Mutations in a minibinder against a Nudix hydrolase domain-containing protein

The target is a bacterial Nudix hydrolase domain-containing protein.

Target sequence: MTGSVASVGVGVIITKNDKVLLIKRTGSHGVGTWSCPGGHIDFGESIEQCAMRETKEETGLEIENIRFKAMTNDIFTSEHKHYVTIWVAGEHRGGIQQIASHEATELSWFEWNNLPKPLFLPMQNLVEGKYYPLSSQVPQDEIPAVLK

Starting binder sequence: DITEKEAGELMNEFAVLLQAVSDRSPNYKEAKKKLEELLEKAKKEYPGDPKVKAAVELFEGVL

Co-folded model of the target and the binder:
């Protein structure tokens, strides 16, 4: 029972021209799977600060207007890992798009109806509707079909 | 009903405290106590709100 406490991740949904920004993961786990930018919350960091930091580190983009959207309960059975992922939306404000982290090998914009495969488990849970909503507001893009 | 701003603030507190416990951050035992108290307070402050109920149950289950 000791050591079964879940970790917290932040996933950042950035939409532009009806597409969502995804990275192809590398590093510690989920290698070769696609997800939104994100990561662990650092000590002393808020979710908003984490979202901005991880997005900048991984994609070079700066975001604003962070809004809480949903949570997923993500159990990586084969890796014996458990995350609660907090999903936020952010609006692209600036920065130069580039792969800036050893945590990603590819970065691209995808249509919501044509997402790459395979998806990182938290991203898969989100798009399959296996999430806990945090907002009653429906996003202007096709996110509502994903967040039902 | 909880507002979106209030929900965001509540989730931020839940998440930061849970991560401190999970990471064994300095004062993680205090963070655990604070999280337990905050979960109870949220249940009382937003009785019947399904988003708050779901969030509290999720965080209680993974703590």
């Amino acid at each position: 029972m000791t050591g079964s406490v879940a970790s917290v991740g932040v996933g950042v949904i950035i939409t532009k021209n009806d597409k969502v920004l995804l990275i192809k993961r590398t590093g510690s786990h989920g290698v070769g799977t696609w997800s939104c930018p994100g990561g662990h919350i650092d000590f002393g960091e808020s979710i908003e600060q984490c979202a901005m930091r991880e997005t900048k580190e991984e994609t070079g983009l700066e975001i604003e207007n962070i809004r809480f959207k949903a949570m997923t309960n993500d159990i990586f059975t084969s890796e014996h890992k458990h995350y609660v992922t907090i999903w936020v939306a952010g609006e692209h404000r600036g920065g130069i798009q580039q792969i800036a982290s050893h945590e990603a090998t590819e970065l691209s914009w995808f249509e919501w109806n044509n997402l790459p495969k395979p998806l990182f488990l938290p991203m898969q849970n989100l798009v399959e509707g296996k999430y806990y909503p945090l907002s009653s507001q429906v996003p202007q893009d096709e996110i509502p079909a994903v967040l039902k | 009903d909880i507002t979106e701003k209030e929900a965001g603030e509540l989730m931020n507190e839940f998440a930061v405290l849970l991560q401190a416990v999970s990471d064994r951050s300095p004062n993680y035992k205090e963070a655990k106590k604070k999280l337990e108290e905050l979960l109870e307070k949220a249940k009382k402050e937003y009785p019947g709100d399904p988003k708050v109920k779901a969030a509290v149950e999720l965080f209680e289950g993974v703590l």

However plausible, all structures and binding effects described here are computed, not measured.

Design 1 mutates the starting binder's Ala15 to Leu and Leu58 to Ala. Ala15 rests on target Ile47, and Leu58 on target Met71, Asn73, Val84 and Tyr132. The predicted outcome against the starting design, the first incumbent, is a large loss. No reliable pose emerges. Leucine may crowd position 15, while alanine probably leaves a hydrophobic gap at 58.

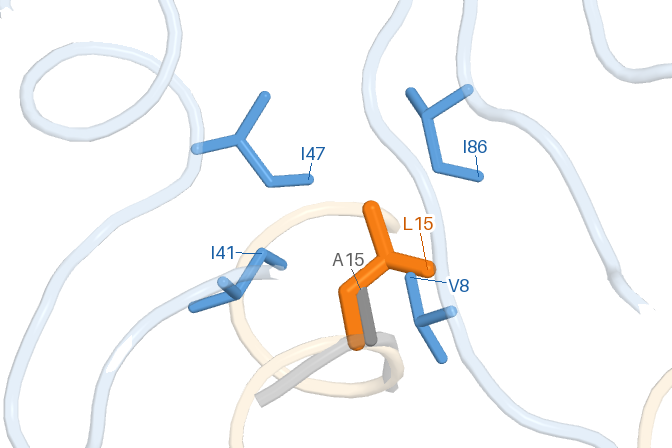
Ala15 to Leu on the incumbent's pose near target Val8, Ile47 and Ile86, with the old side chain gray, the new orange and target residues blue. Dashes in these pictures mark polar contacts in a single prediction; the text counts only contacts that most of the models share.

Design 2 changes Val16 to Thr and Lys51 to Asp. Val16 grazes target Glu45, and Lys51 lies against target Leu134. This variant's predicted affinity drops sharply. Thr16 makes no lasting contact, Asp51 meets target Pro133 and hydrogen-bonds to the Ser135 backbone, and binder Ser22 loses its bond to target Ser7. The new bond may be a poor trade for lysine's long aliphatic stem.

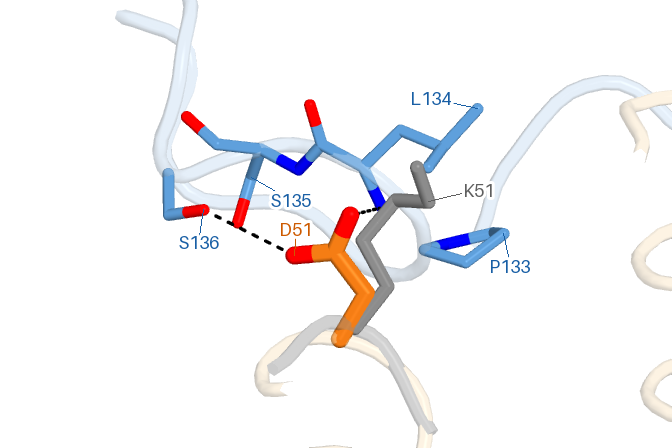
Lys51 to Asp by target Pro133, Leu134 and Ser135, with the old binder laid onto the new pose.

Design 3 takes Gln19 to His and Ala54 to Leu. Gln19 packs against target Val8 and hydrogen-bonds to its backbone, while Ala54 touches target Tyr132. Computed against the incumbent, the pair is strongly negative for binding. The binder's placement becomes uncertain. A rigid imidazole may miss the bond that glutamine reaches, or leucine may be too bulky.

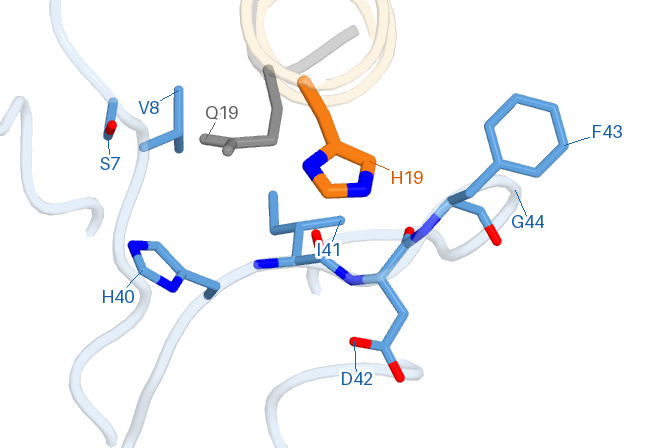
Gln19 to His on the incumbent's pose, near target Ser7, Val8 and His40.

Design 4 converts Met11 to Lys and Asn12 to Asp. Met11 contacts target Phe68, Met71 and Leu134; Asn12 contacts target Ser46 and Ile47, bonding to the latter's backbone. Predicted binding goes far down, and no convincing complex forms. Lysine would bring charge into a hydrophobic patch, and aspartate lacks asparagine's hydrogen-bond donor.

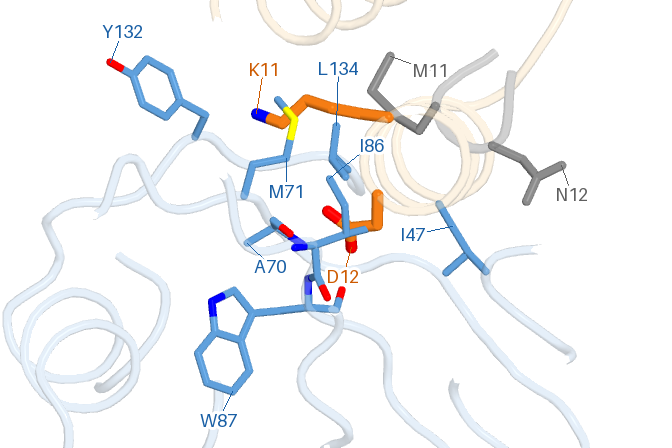
Met11 to Lys and Asn12 to Asp on the incumbent's pose, near target Ile47, Met71 and Leu134.

Design 5 mutates Lys51, which lies on target Leu134, to Gln, and Ala55, which brushes target Met71, to Val. The modelled result relative to the incumbent is a heavy loss. The pose is unresolved, so contacts cannot say whether the lost charge or the added bulk matters.

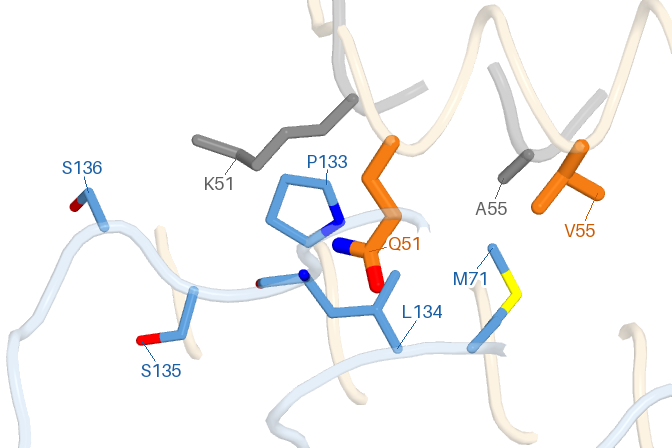
Lys51 to Gln and Ala55 to Val on the incumbent's pose, near target Met71, Pro133 and Leu134.

Design 6 changes Glu4 to Arg and Ala15 to Gly. Glu4 hydrogen-bonds to target Ser135, and Ala15 sits on target Ile47. Expected affinity decreases greatly, without a dependable pose. The charge reversal may break the bond, while glycine removes a packing methyl group and tends to destabilize helices.

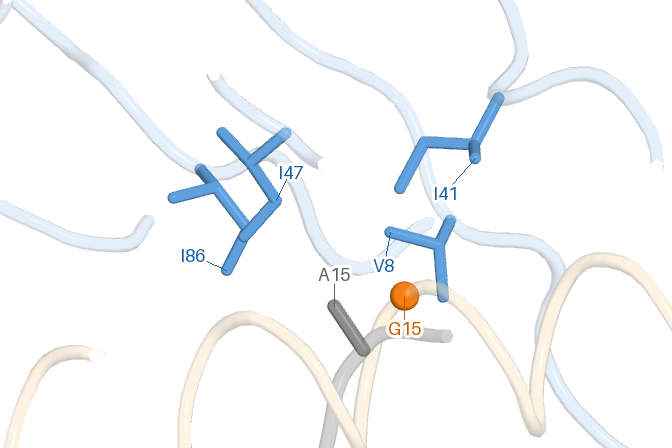
Ala15 to Gly on the incumbent's pose, near target Val8, Ile47 and Ile86.

Design 7 takes Asn12 to Tyr and Phe59 to Asn. Asn12 bonds to the target's Ile47 backbone, and Phe59 skims target Met71, Val84 and Ile86. The computed effect on binding is strongly negative. No binding mode is well supported. Tyrosine probably cannot reproduce the short amide's bond, and asparagine puts a polar group beside hydrophobic residues.

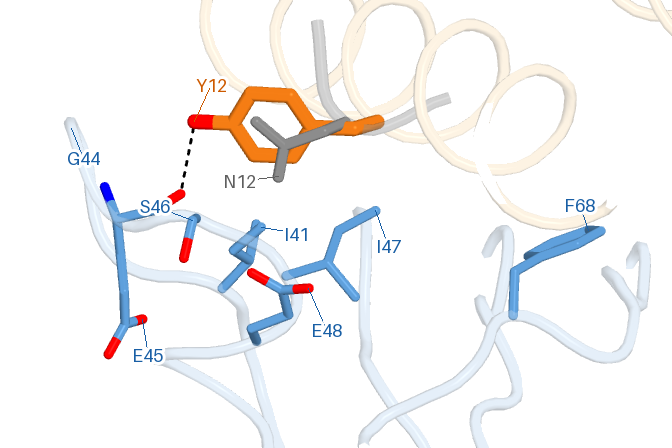
Asn12 to Tyr near target Ser46, Ile47 and Glu48.

Design 8 converts Ala7 to Phe and Val21 to Ala. Ala7 scarcely reaches target Leu134, and Val21 packs against target Val5. Predicted binding goes up, and this design becomes the incumbent. Phe7 settles on target Phe68 and Pro133, while Ala21 only grazes Val5. Binder Ala15, Leu18 and Lys51 gain contacts with target Ile86, Val84 and Pro133, respectively, although binder Ser22 loses its bonds to target Ala6 and Ser7. The ring plausibly covers unused hydrophobic surface and the smaller Ala21 may let the helix reseat, but their contributions are not separated.

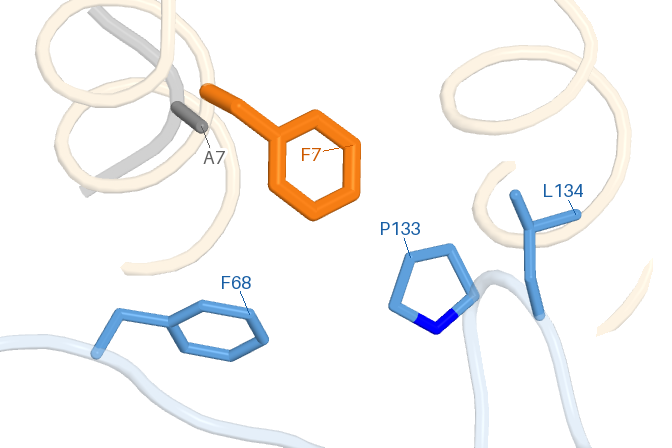
Ala7 to Phe beside target Phe68, Pro133 and Leu134.

Design 9 mutates Asp23 to Glu and Phe59 to Tyr. Asp23 lightly touches target Thr2 and Gly3, and Phe59 now packs against target Met71. Beside the new incumbent, the predicted outcome is a large loss. Glu23 grazes only Thr2 and Tyr59 keeps Met71, but binder Leu58 loses target Val84. The added hydroxyl may disturb this hydrophobic packing.

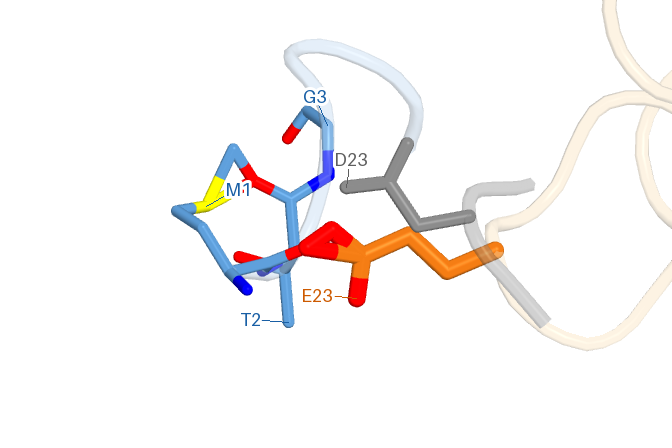
Asp23 to Glu near target Met1, Thr2 and Gly3.

Design 10 changes Leu18 to Val and Lys51 to Leu. Leu18 spans target Val5, Val8 and Val84, and Lys51 lies along target Pro133 and Leu134. Modelled affinity falls steeply, and the binder cannot be placed reliably. Valine may be too short to bridge the three target valines, and leucine lacks lysine's reach and charge.

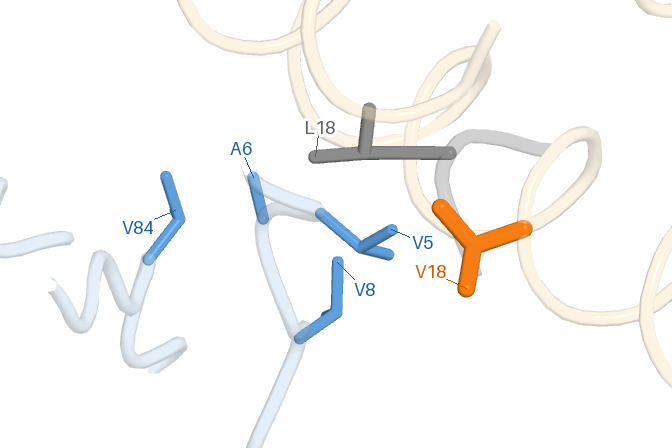
Leu18 to Val among target Val5, Val8 and Val84.

Design 11 takes Asp23, marginally touching target Thr2 and Gly3, to Glu, and Leu63, marginally touching target Val5, to Ile. Computed against the incumbent, the result is negative for binding. Glu23 now brushes target Phe43, and Ile63 brushes target Ser4 and Val5. These faint contacts do not explain the loss.

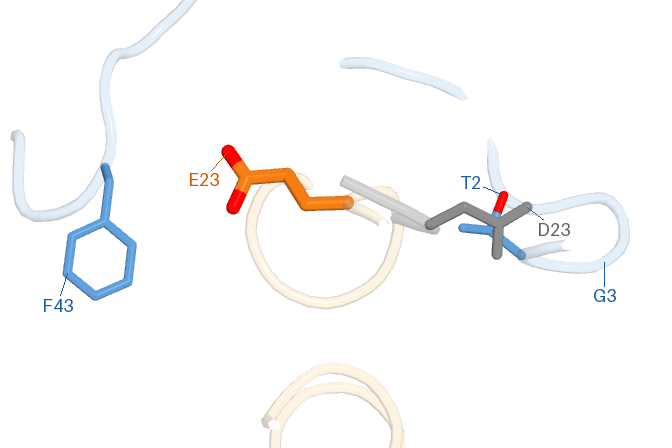
Asp23 to Glu near target Thr2, Gly3 and Phe43.

Design 12 converts Leu18 to Arg and Tyr28 to Thr. Leu18 contacts target Val5, Val8 and Val84, while Tyr28 just reaches target Thr2. Binding is predicted to go down sharply. Arg18 bonds to the target's Ala6 backbone but retains only Val8 of the valines, and Thr28 has no stable contact. Binder Ala55 gains target Met71, but binder Phe7, Ala15 and Gln19 lose packing against target Pro133, Ile86 and Val8, respectively. A long charged side chain seems ill suited to this hydrophobic site.

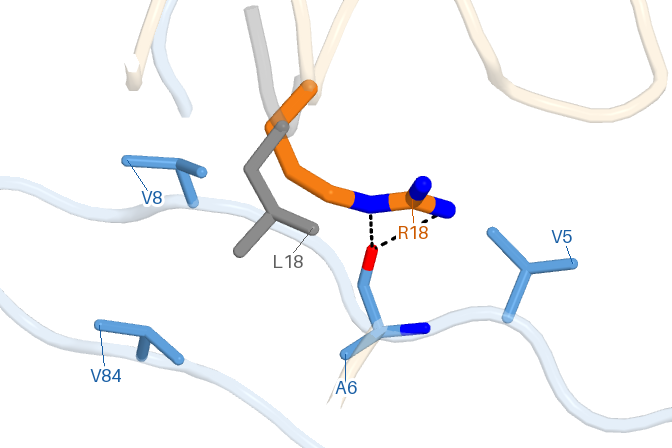
Leu18 to Arg among target Val5, Ala6, Val8 and Val84.

Design 13 mutates Asp1 to Met and Ser22 to Ala. Asp1 has no persistent target contact, and Ser22 only skims target Val5. The predicted outcome is a gain, making this design the incumbent. Ala22 packs against Val5, while Met1 also lacks steady contact. With the serine's bonds already gone, a helix-favoring methyl group probably fits better, although an indirect effect of Met1 remains possible.

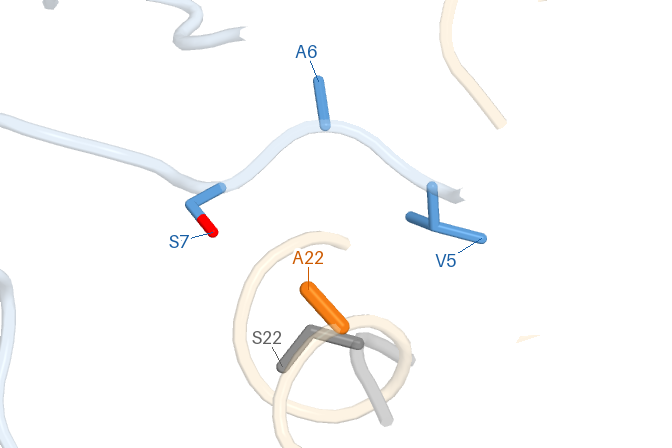
Ser22 to Ala beside target Val5, Ala6 and Ser7.

Design 14 changes Lys51, on target Pro133 and Leu134, to Arg, and Ala55, at the edge of target Met71, to Val. Expected affinity decreases greatly, and no trustworthy pose remains. Arginine preserves the charge, so shape at either position may be responsible.

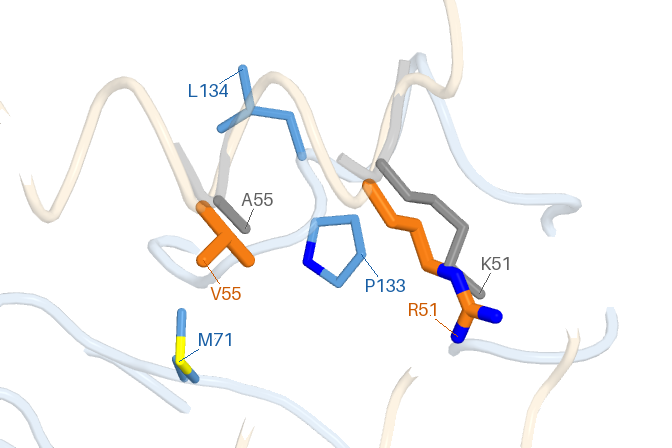
Lys51 to Arg and Ala55 to Val near target Met71, Pro133 and Leu134.

Design 15 takes Ala55 to Arg and Leu63 to Glu. The old residues make glancing contacts with target Met71 and Val5, respectively. The computed effect is strongly negative for binding, and the complex is poorly defined. Both mutations place charges beside nonpolar side chains, which is probably costly.

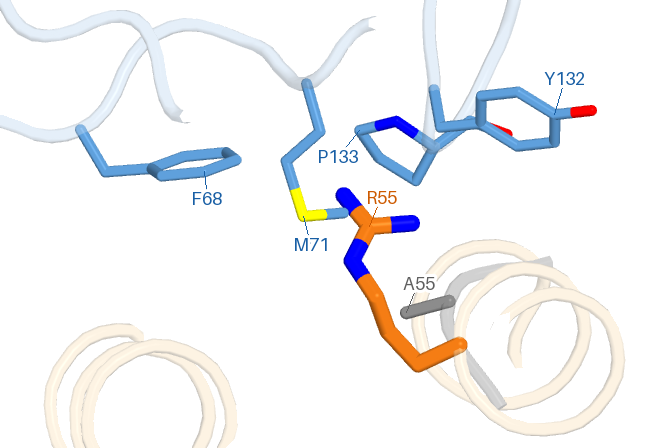
Ala55 to Arg on the incumbent's pose, near target Phe68, Met71, Tyr132 and Pro133.

Design 16 converts Ala55 to Val and Val62 to Ala. Ala55 grazes target Met71; Val62 packs against target Ala6, His82 and Val84 and shares a backbone hydrogen bond with Ala6. Predicted binding goes down. Val55 contacts target Met71 and Pro133, Ala62 keeps only the backbone bond, and binder Met11 loses target Phe68. Valine can therefore fit at 55 here, but its contacts apparently do not offset the packing lost elsewhere.

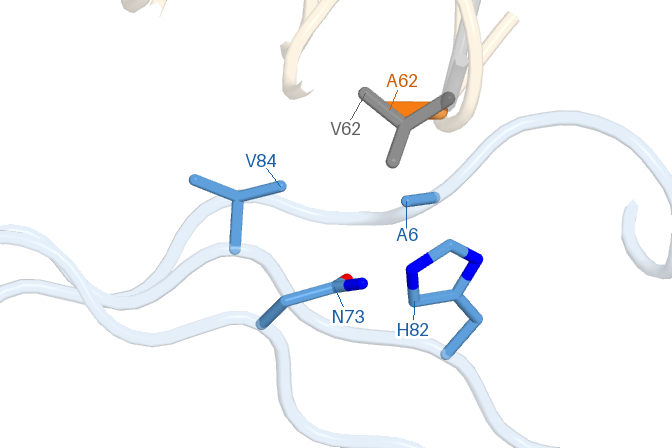
Val62 to Ala near target Ala6, His82 and Val84.

Design 13 is the best overall, carrying Asp1 to Met, Ala7 to Phe, Val21 to Ala and Ser22 to Ala. Its modelled interface is confident, and its predicted binding is far better than the starting design's.

Final binder sequence: MITEKEFGELMNEFAVLLQAAADRSPNYKEAKKKLEELLEKAKKEYPGDPKVKAAVELFEGVL

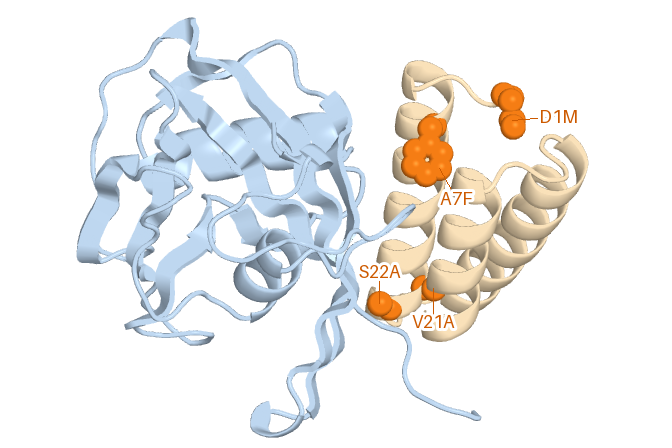
The final complex, with the target pale blue, the binder pale orange and side chains differing from the start as orange spheres.

The predictions favor a closely fitted hydrophobic face, though pairing of mutations leaves individual preferences as inferences. On the binder's first helix, they favor aromatic Phe7 and flexible Met11 over target Phe68, small Ala15 against target Ile47 and Ile86, Leu18 across target Val5, Val8 and Val84, and alanines at 21 and 22. The amides of binder Asn12 and Gln19 anchor the target backbone at Ile47 and Val8.

On the third helix, they favor long Lys51 and small Ala54 by target Pro133, alanine at 55, Leu58 and Phe59 over target Met71, and Val62 against target Ala6, His82 and Val84. They disfavor charge at binder positions 11, 18, 55 and 63, polar groups at 59, shorter side chains at 18, 58 and 62, and replacement of Ala15, Lys51 or either amide.